Engineer: The target is the HPr domain of the multiphosphoryl transfer protein from Escherichia coli O157:H7: MLTIQFLCPLPNGLHARPAWELKEQCSQWQSEITFINHRQNAKADAKSSLALIGTGTLFNDSCSLNISGSDEEQARRVLEEYIQVRFIDS

The starting antibody Fv, numbered sequentially along its heavy chain (HC) and light chain (LC), is: VH: QVQLVQSGAEVKKPGASVKVSCKASGYTFTNQLMNWMRQAPGQGLEWMGWIYPSDGKTKYADKFQGRVTFTLDTSISTAYMELSRLRSDDTAVYYCARGSEDSPSILAYWGQGTLVTVSS VL: DVVMTQSPLSLPVTLGQPASISCRSSQSLPPAIANKTLHWYLQKPGQSPQLLIYKASNRASGVPDRFSGSGSGTDFTLKISRVEAEDVGVYYCMQILGGIFTFGQGTKLEIK

The predicted pose of the binder on its target:
Amino acid sequence: MLTIQFLCPLPNGLHARPAWELKEQCSQWQSEITFINHRQNAKADAKSSLALIGTGTLFNDSCSLNISGSDEEQARRVLEEYIQVRFIDS
Amino acid sequence: QVQLVQSGAEVKKPGASVKVSCKASGYTFTNQLMNWMRQAPGQGLEWMGWIYPSDGKTKYADKFQGRVTFTLDTSISTAYMELSRLRSDDTAVYYCARGSEDSPSILAYWGQGTLVTVSS
Amino acid sequence: DVVMTQSPLSLPVTLGQPASISCRSSQSLPPAIANKTLHWYLQKPGQSPQLLIYKASNRASGVPDRFSGSGSGTDFTLKISRVEAEDVGVYYCMQILGGIFTFGQGTKLEIK
Repeated sequence: MLTIQFLCPLPNGLHARPAWELKEQCSQWQSEITFINHRQNAKADAKSSLALIGTGTLFNDSCSLNISGSDEEQARRVLEEYIQVRFIDS
Repeated sequence: QVQLVQSGAEVKKPGASVKVSCKASGYTFTNQLMNWMRQAPGQGLEWMGWIYPSDGKTKYADKFQGRVTFTLDTSISTAYMELSRLRSDDTAVYYCARGSEDSPSILAYWGQGTLVTVSS
Repeated sequence: DVVMTQSPLSLPVTLGQPASISCRSSQSLPPAIANKTLHWYLQKPGQSPQLLIYKASNRASGVPDRFSGSGSGTDFTLKISRVEAEDVGVYYCMQILGGIFTFGQGTKLEIK
């Protein structure tokens, strides 16, 4: 299991559009991917945009993605890139 | 090996536009962000934004929003930066740069730079 | 907006002496996150910038071991244990947050 730690970079929080985009990025992998909001103690299947929205994630919340599976190393590299650069509100 | 080769120096008048090209080789062009920076004479580096060739998504620095446009021609592995309504303080060397394979936030590969001079 | 503040902006150094450059981010972050977002570049006279240190402390390929990076949270340091003539140029830190790339002002290293 590998972990990506980050602060939510979205000024308007993890609403429908960025949640859908994150779900699309996570759904490319065979690994199980769990989103964790540490402020809320909320967990979500990162392959479900509805579950992601349900975490109530706000700007600068402490978050993690936990990645576990046969492709976890490649998934971690690609998803870390996405989170750092392209996970934006427009 | 990765190479980024930029178009040649340009001289423009205030109010004109300039389009700088950055031709990529040695990697799959559509898989990597392309960043643009500039550097005025004697000044520091300034980030202008990026384009993601796979889907055309862009991010522009607030300072350039509304004046800069990033485009692509994927058939020739080339990125373009167009800056409009030029002023004398747009005189700078313009750079393209690509992230590393491991992390796109690491600007590992840089073009040679393109001098754009804006003078009346 | 993130502001990256470098100190000093001008750094004259005697050959063979150590040099130290600091970089401070206006954004407070946990160290484990902050260190992954911070990189150092060197621009030698007349050249394009080149990667020097990535993720706060990792030397890029071909960078001599007299260069080291450290830091946590908001404060980052680049050190040169023994300055050589080839080290002349402008050093930039850069931080990436929310898809925005922010450079420090640069530190010009010169041999006195």

Analyst: Every structure here is a model, and every binding outcome is predicted from those models rather than measured.

Engineer: The first step is HC D102W, in CDR-H3, where the aspartate only grazes target Arg77. What does tryptophan do?

Analyst: Predicted affinity is about the same, so the starting design remains the incumbent, the best so far. Tryptophan also just brushes Arg77, which suggests that its extra surface finds little to rest against.

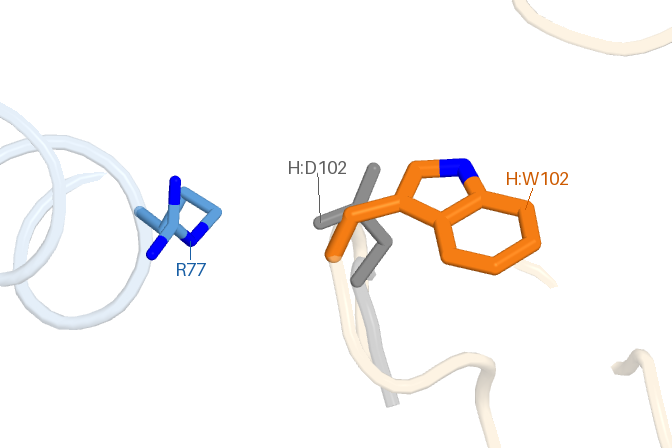
HC D102W beside target Arg77, with the old side chain gray, the new one orange and target residues blue. Here and below, any dashes link polar atoms that lie close in one sampled model; the description keeps to bonds found in a majority of the models.

Engineer: LC Ile33, in CDR-L1, lies against the target's strand residues Gln5, Phe6 and Leu7. How does I33E fare?

Analyst: Computed binding goes down. Glutamate keeps only faint contact with those three, and LC Leu29 loses target Leu7. A carboxylate is costly to remove from water, and this largely hydrophobic patch probably offers little in return.

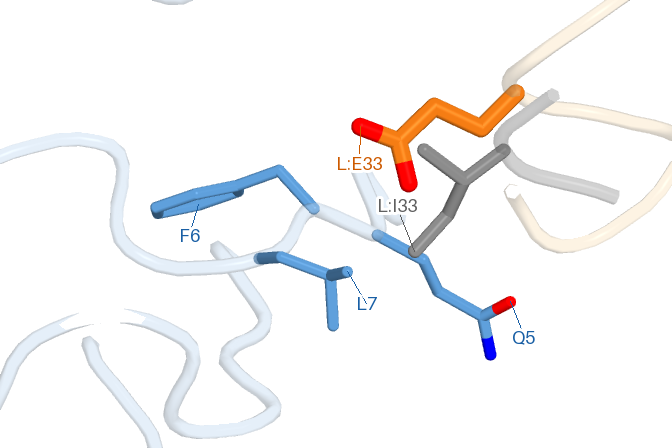
LC I33E with target Gln5, Phe6 and Leu7.

Engineer: What about HC D102E, lengthening the acid that skims target Arg77?

Analyst: The replacement is predicted to be tolerated, with no gain, so the incumbent stays. Despite its longer reach, glutamate forms no salt bridge with the arginine.

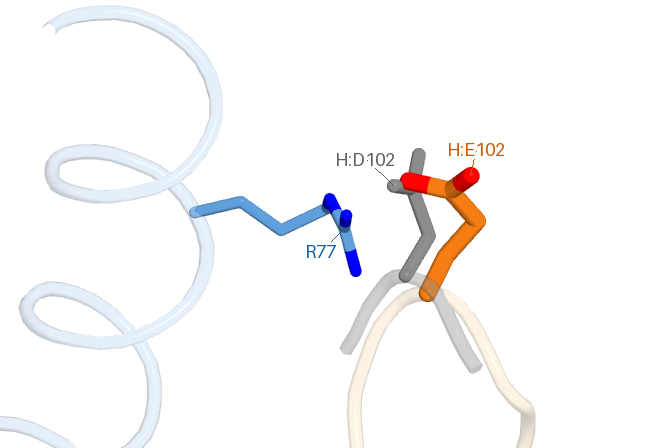
HC D102E near target Arg77.

Engineer: HC Leu33 rests on target Val85, and HC Pro104 on Glu81 of the same helix. What happens with L33N and P104N together?

Analyst: Predicted affinity hardly moves, and neither is kept. HC Asn33 makes only marginal contact, whereas HC Asn104 hydrogen-bonds to Glu81 through both backbone and side chain and packs against Glu81 and Val85. A loss may offset a gain, but the pair cannot be separated here.

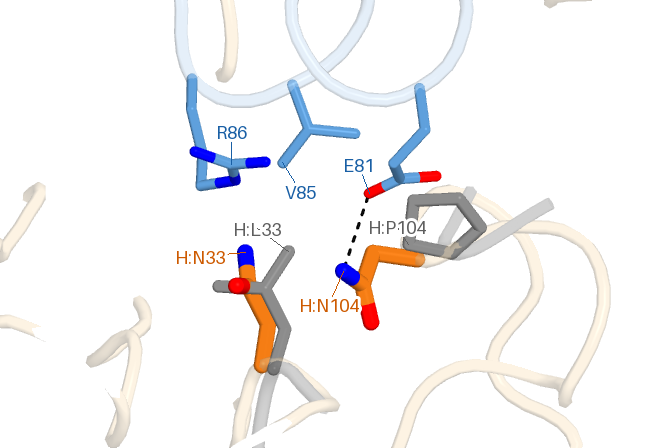
HC P104N and L33N with target Glu81, Val85 and Arg86.

Engineer: HC Tyr52, in CDR-H2, leans on target Arg86. What if Y52E puts an opposite charge beside that arginine?

Analyst: Predicted affinity decreases sharply. The complex cannot be modelled reliably, so there are no new contacts to interpret. The ring may give the arginine a broad, flat surface that charge alone cannot replace.

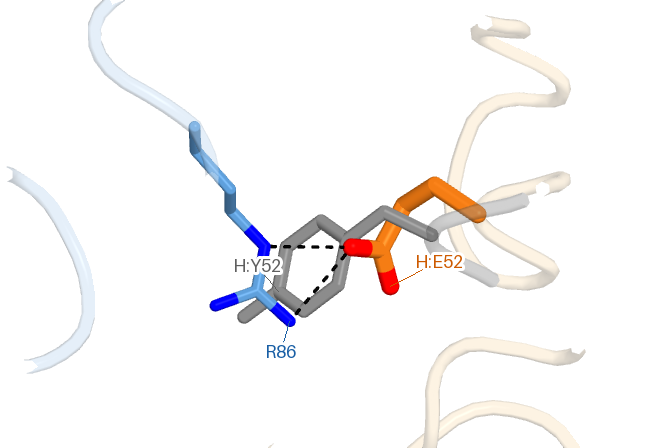
HC Y52E with target Arg86.

Engineer: LC Gly99, in CDR-L3, lightly contacts target Gln84, Val85 and Ile88. What comes of G99W?

Analyst: This variant is expected to be a much weaker binder. Its placement on the target is uncertain. The loop probably runs too close to the helix to accommodate an indole ring.

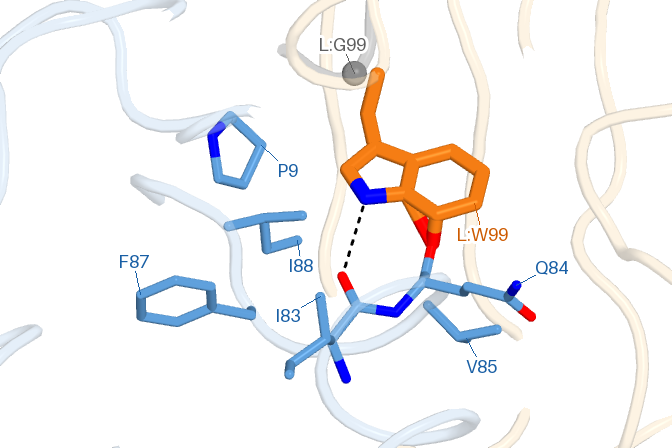
LC G99W, with the old binder overlaid on the new pose, near target Pro9, Gln84, Val85 and Ile88.

Engineer: HC W50Y comes with HC S103V. Trp50 covers target Val85, Arg86 and Ile88, while Ser103 has no consistent partner. What is the result?

Analyst: Predicted affinity increases, and both replacements enter the incumbent. HC Tyr50 still packs against Val85 and adds a hydrogen bond to its backbone, while HC Val103 just reaches target Glu81. LC Lys55 gains salt bridges to target Glu80 and Glu81, although HC Lys57 and Ser105 each lose a hydrogen bond. The new polar contacts may outweigh the losses, but neither replacement can be credited alone.

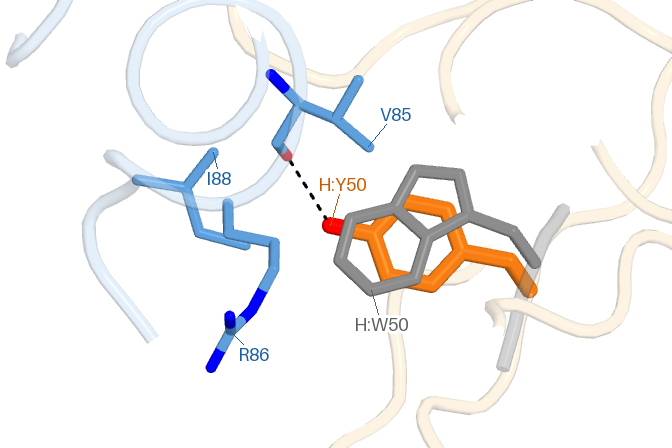
HC W50Y with target Val85, Arg86 and Ile88.

Engineer: HC Pro104 still sits against target Glu81. How does P104L compare?

Analyst: Computed binding goes up, and the leucine is carried forward. It keeps the packing and adds a backbone hydrogen bond to Glu81, and HC Val103 now settles against that residue too. Proline has no amide hydrogen to donate, so supplying one plausibly helps. Asparagine made that bond without a net gain, so either leucine's nonpolar bulk also matters or HC L33N masked the benefit.

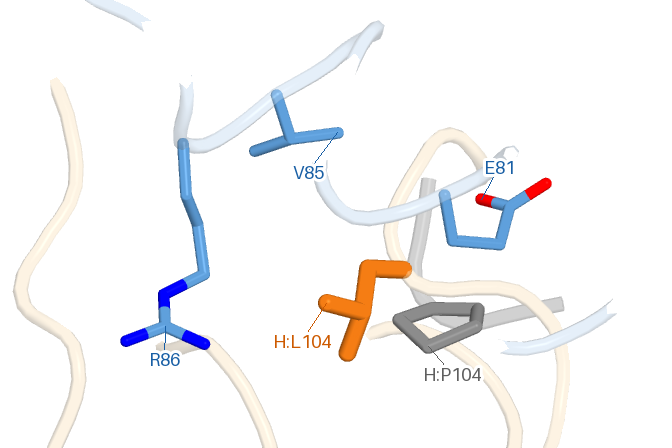
HC P104L with target Glu81, Val85 and Arg86.

Engineer: LC Thr37 has only a glancing contact with target Gln84. What does T37W bring?

Analyst: Predicted affinity is far lower. Tryptophan spreads over target Glu80, Glu81 and Gln84 and hydrogen-bonds to Gln84, but HC Val103 and Leu104 lose their packing on Glu81, and LC Leu29 leaves target Leu7. The ring seems to make its contacts by disturbing the existing fit.

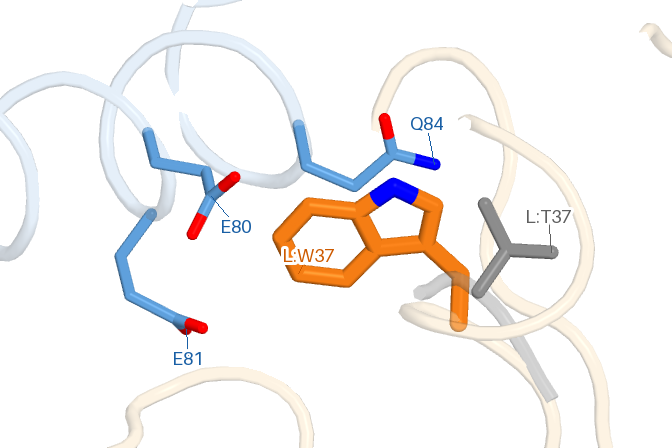
LC T37W with target Glu80, Glu81 and Gln84.

Engineer: LC Lys36 lies along target Glu80, forms a salt bridge with it, and hydrogen-bonds through its backbone to target Gln84. What about K36L?

Analyst: That is predicted to be severely damaging. Leucine retains the packing but loses both the salt bridge and the hydrogen bond. A purely nonpolar side chain probably leaves these polar target residues covered without good partners.

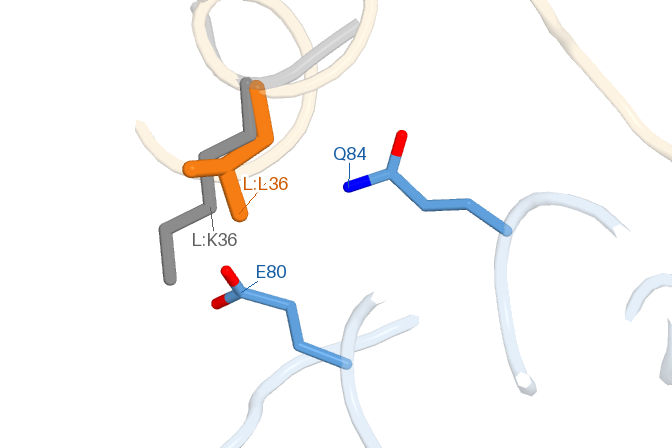
LC K36L with target Glu80 and Gln84.

Engineer: Take HC Y52G with LC G99V. The tyrosine rests on target Arg86, and the glycine now shares a backbone-to-backbone hydrogen bond with target Gln84. How does the pair do?

Analyst: Computed binding goes down steeply, and no trustworthy arrangement of the complex emerges. Removing the ring, crowding the loop with a branched side chain, or both could be responsible.

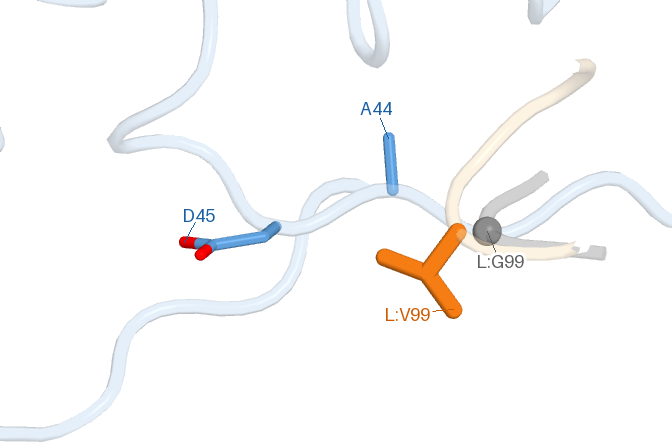
LC G99V, with the old binder overlaid on the new pose, near target Ala44 and Asp45.

Engineer: HC Lys59 contacts target Ile88, and LC Gly98 skirts target Pro9, Gln84 and Ile88. What follows from HC K59I plus LC G98Y?

Analyst: Predicted affinity is essentially unchanged, and the incumbent stands. The isoleucine keeps the Ile88 contact, while the tyrosine meets target Pro9 and Phe59 and hydrogen-bonds to target Asn60. Losses may cancel these additions: LC Gly99 gives up its bond to Gln84, and HC Asp55 its salt bridge to target Arg86.

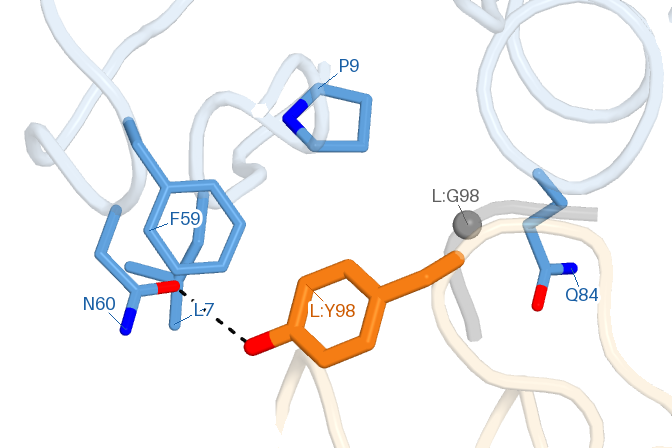
LC G98Y with target Leu7, Pro9, Phe59, Asn60 and Gln84.

Engineer: HC Lys57 forms a salt bridge with target Glu21. What does K57R do?

Analyst: The variant is expected to be a weaker binder. Arginine keeps the bridge but comes close to target Arg17, so repulsion is a possible cause. The contacts of HC Asp55 with target Arg86 and HC Lys59 with target Ile88 also disappear.

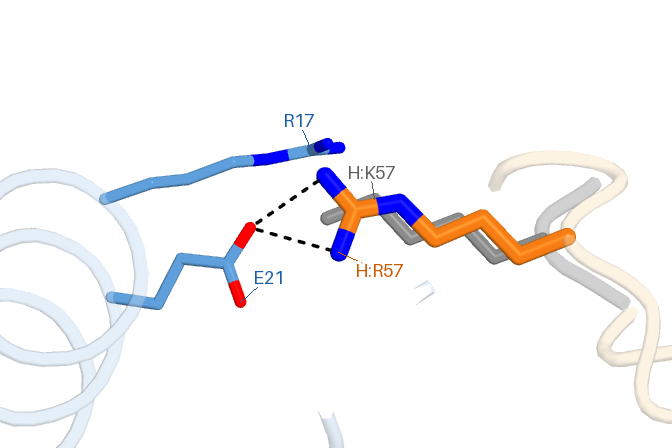
HC K57R with target Arg17 and Glu21.

Engineer: Back at LC Lys36, with its salt bridge to target Glu80 and backbone bond to target Gln84, how does K36T fare?

Analyst: Computed binding holds level, so lysine stays. Threonine loses the bridge but keeps the backbone bond and adds a side-chain hydrogen bond to Gln84. Set beside leucine, this suggests that the charge is dispensable when other polar contacts compensate.

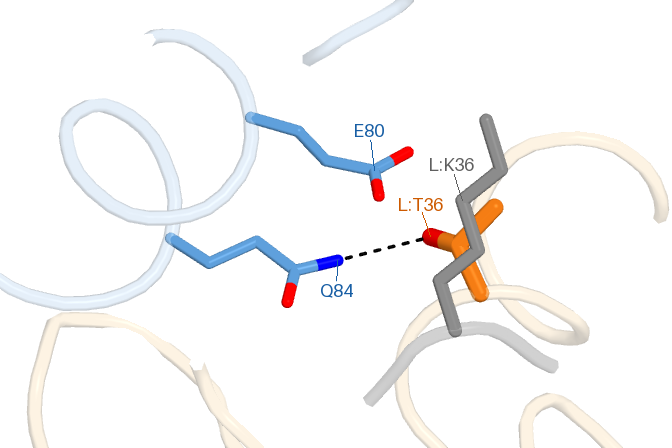
LC K36T with target Glu80 and Gln84.

Engineer: Suppose LC K36S replaces that same lysine, together with HC S105P. HC Ser105 currently hydrogen-bonds to target Glu81 through both backbone and side chain. What then?

Analyst: Predicted affinity decreases. HC Pro105 rests on target Glu81 and Val85 but makes neither hydrogen bond, and HC Lys57 loses its bridge to target Glu21. LC Ser36 bonds to target Gln84 as the tolerated threonine does. That makes proline the likelier cause, though this step does not isolate it.

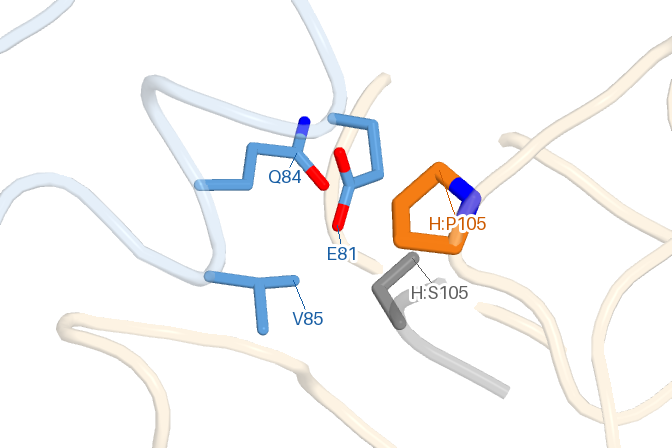
HC S105P with target Glu81, Gln84 and Val85.

Engineer: HC Tyr50 touches target Val85 and bonds to its backbone, while LC Ile33 covers target Gln5, Phe6 and Leu7. What about HC Y50L with LC I33T?

Analyst: Together they are predicted to be highly damaging. The leucine has no lasting contact with the target, and HC Leu33 also loses Val85. The threonine packs against Gln5 and bonds to its backbone, but abandons Phe6 and Leu7. Two separate parts of the interface appear to loosen, and their shares of the loss are unknown.

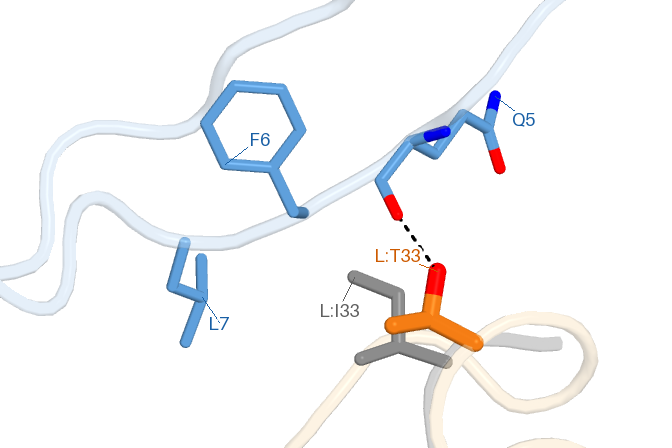
LC I33T with target Gln5, Phe6 and Leu7.

Engineer: In this incumbent, HC Asp102 only brushes target Glu81. What does D102E do in that setting?

Analyst: Predicted affinity stays about where it is, and aspartate is retained. Glutamate is just as peripheral, consistent with a position that contributes little to the interface.

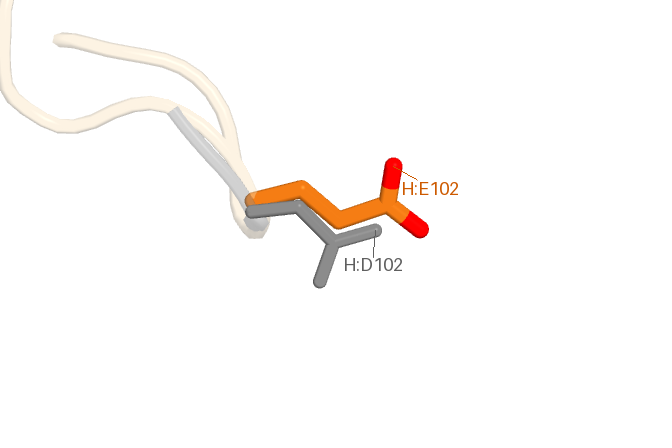
HC D102E, with no target residue near enough to be drawn.

Engineer: LC Gly99 has its backbone bond to the backbone of target Gln84. What happens with G99A?

Analyst: Predicted affinity is higher, and alanine joins the incumbent. It preserves the hydrogen bond and packs against target Val85. HC Leu104 also reaches Val85, although HC Tyr50 no longer packs there and HC Lys59 leaves target Ile88. A methyl group probably fills a space too small for tryptophan. Valine may be too large as well, but it appears only alongside HC Y52G.

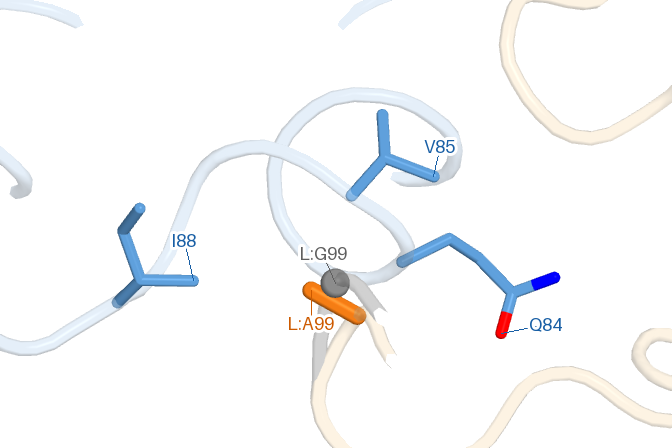
LC G99A with target Gln84, Val85 and Ile88.

Engineer: Which design comes out best overall?

Analyst: The one carrying HC W50Y, S103V and P104L with LC G99A. It is expected to be a much stronger binder than the start, and its interface is modelled with confidence. Its sequence is: VH: QVQLVQSGAEVKKPGASVKVSCKASGYTFTNQLMNWMRQAPGQGLEWMGYIYPSDGKTKYADKFQGRVTFTLDTSISTAYMELSRLRSDDTAVYYCARGSEDVLSILAYWGQGTLVTVSS VL: DVVMTQSPLSLPVTLGQPASISCRSSQSLPPAIANKTLHWYLQKPGQSPQLLIYKASNRASGVPDRFSGSGSGTDFTLKISRVEAEDVGVYYCMQILGAIFTFGQGTKLEIK

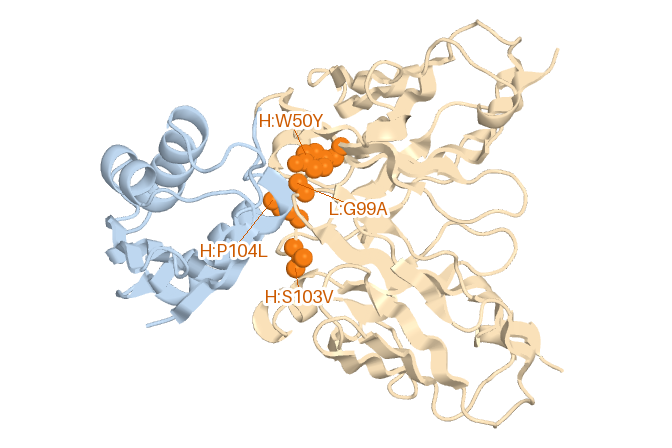
The whole final complex, with the target pale blue, the binder pale orange and side chains that differ from the start as orange spheres.

Engineer: What does this target want from a binder?

Analyst: The predictions favor a close fit to the target helix from Glu80 to Arg86, combining hydrogen bonds with modest nonpolar packing. Target Glu81 takes hydrogen bonds from the HC Leu104 backbone and from HC Ser105, which argues against proline at either position. LC Lys36 and Lys55 complement the helix's acids, though threonine can serve at LC 36. Target Val85 is surrounded by HC Leu33 and Leu104 and LC Ala99 and Phe101, while HC Tyr50 bonds to its backbone.

Around that core, the predictions favor an aromatic ring at HC 52 against target Arg86, lysine at HC 57 opposite target Glu21, and a hydrophobic side chain at LC 33 on the target's strand. They disfavor acids at HC 52 and LC 33, leucine at LC 36, and tryptophan's bulk at LC 37 or LC 99, while HC 102 seems indifferent. New contacts appear most useful when they leave the neighboring fit to the helix largely intact.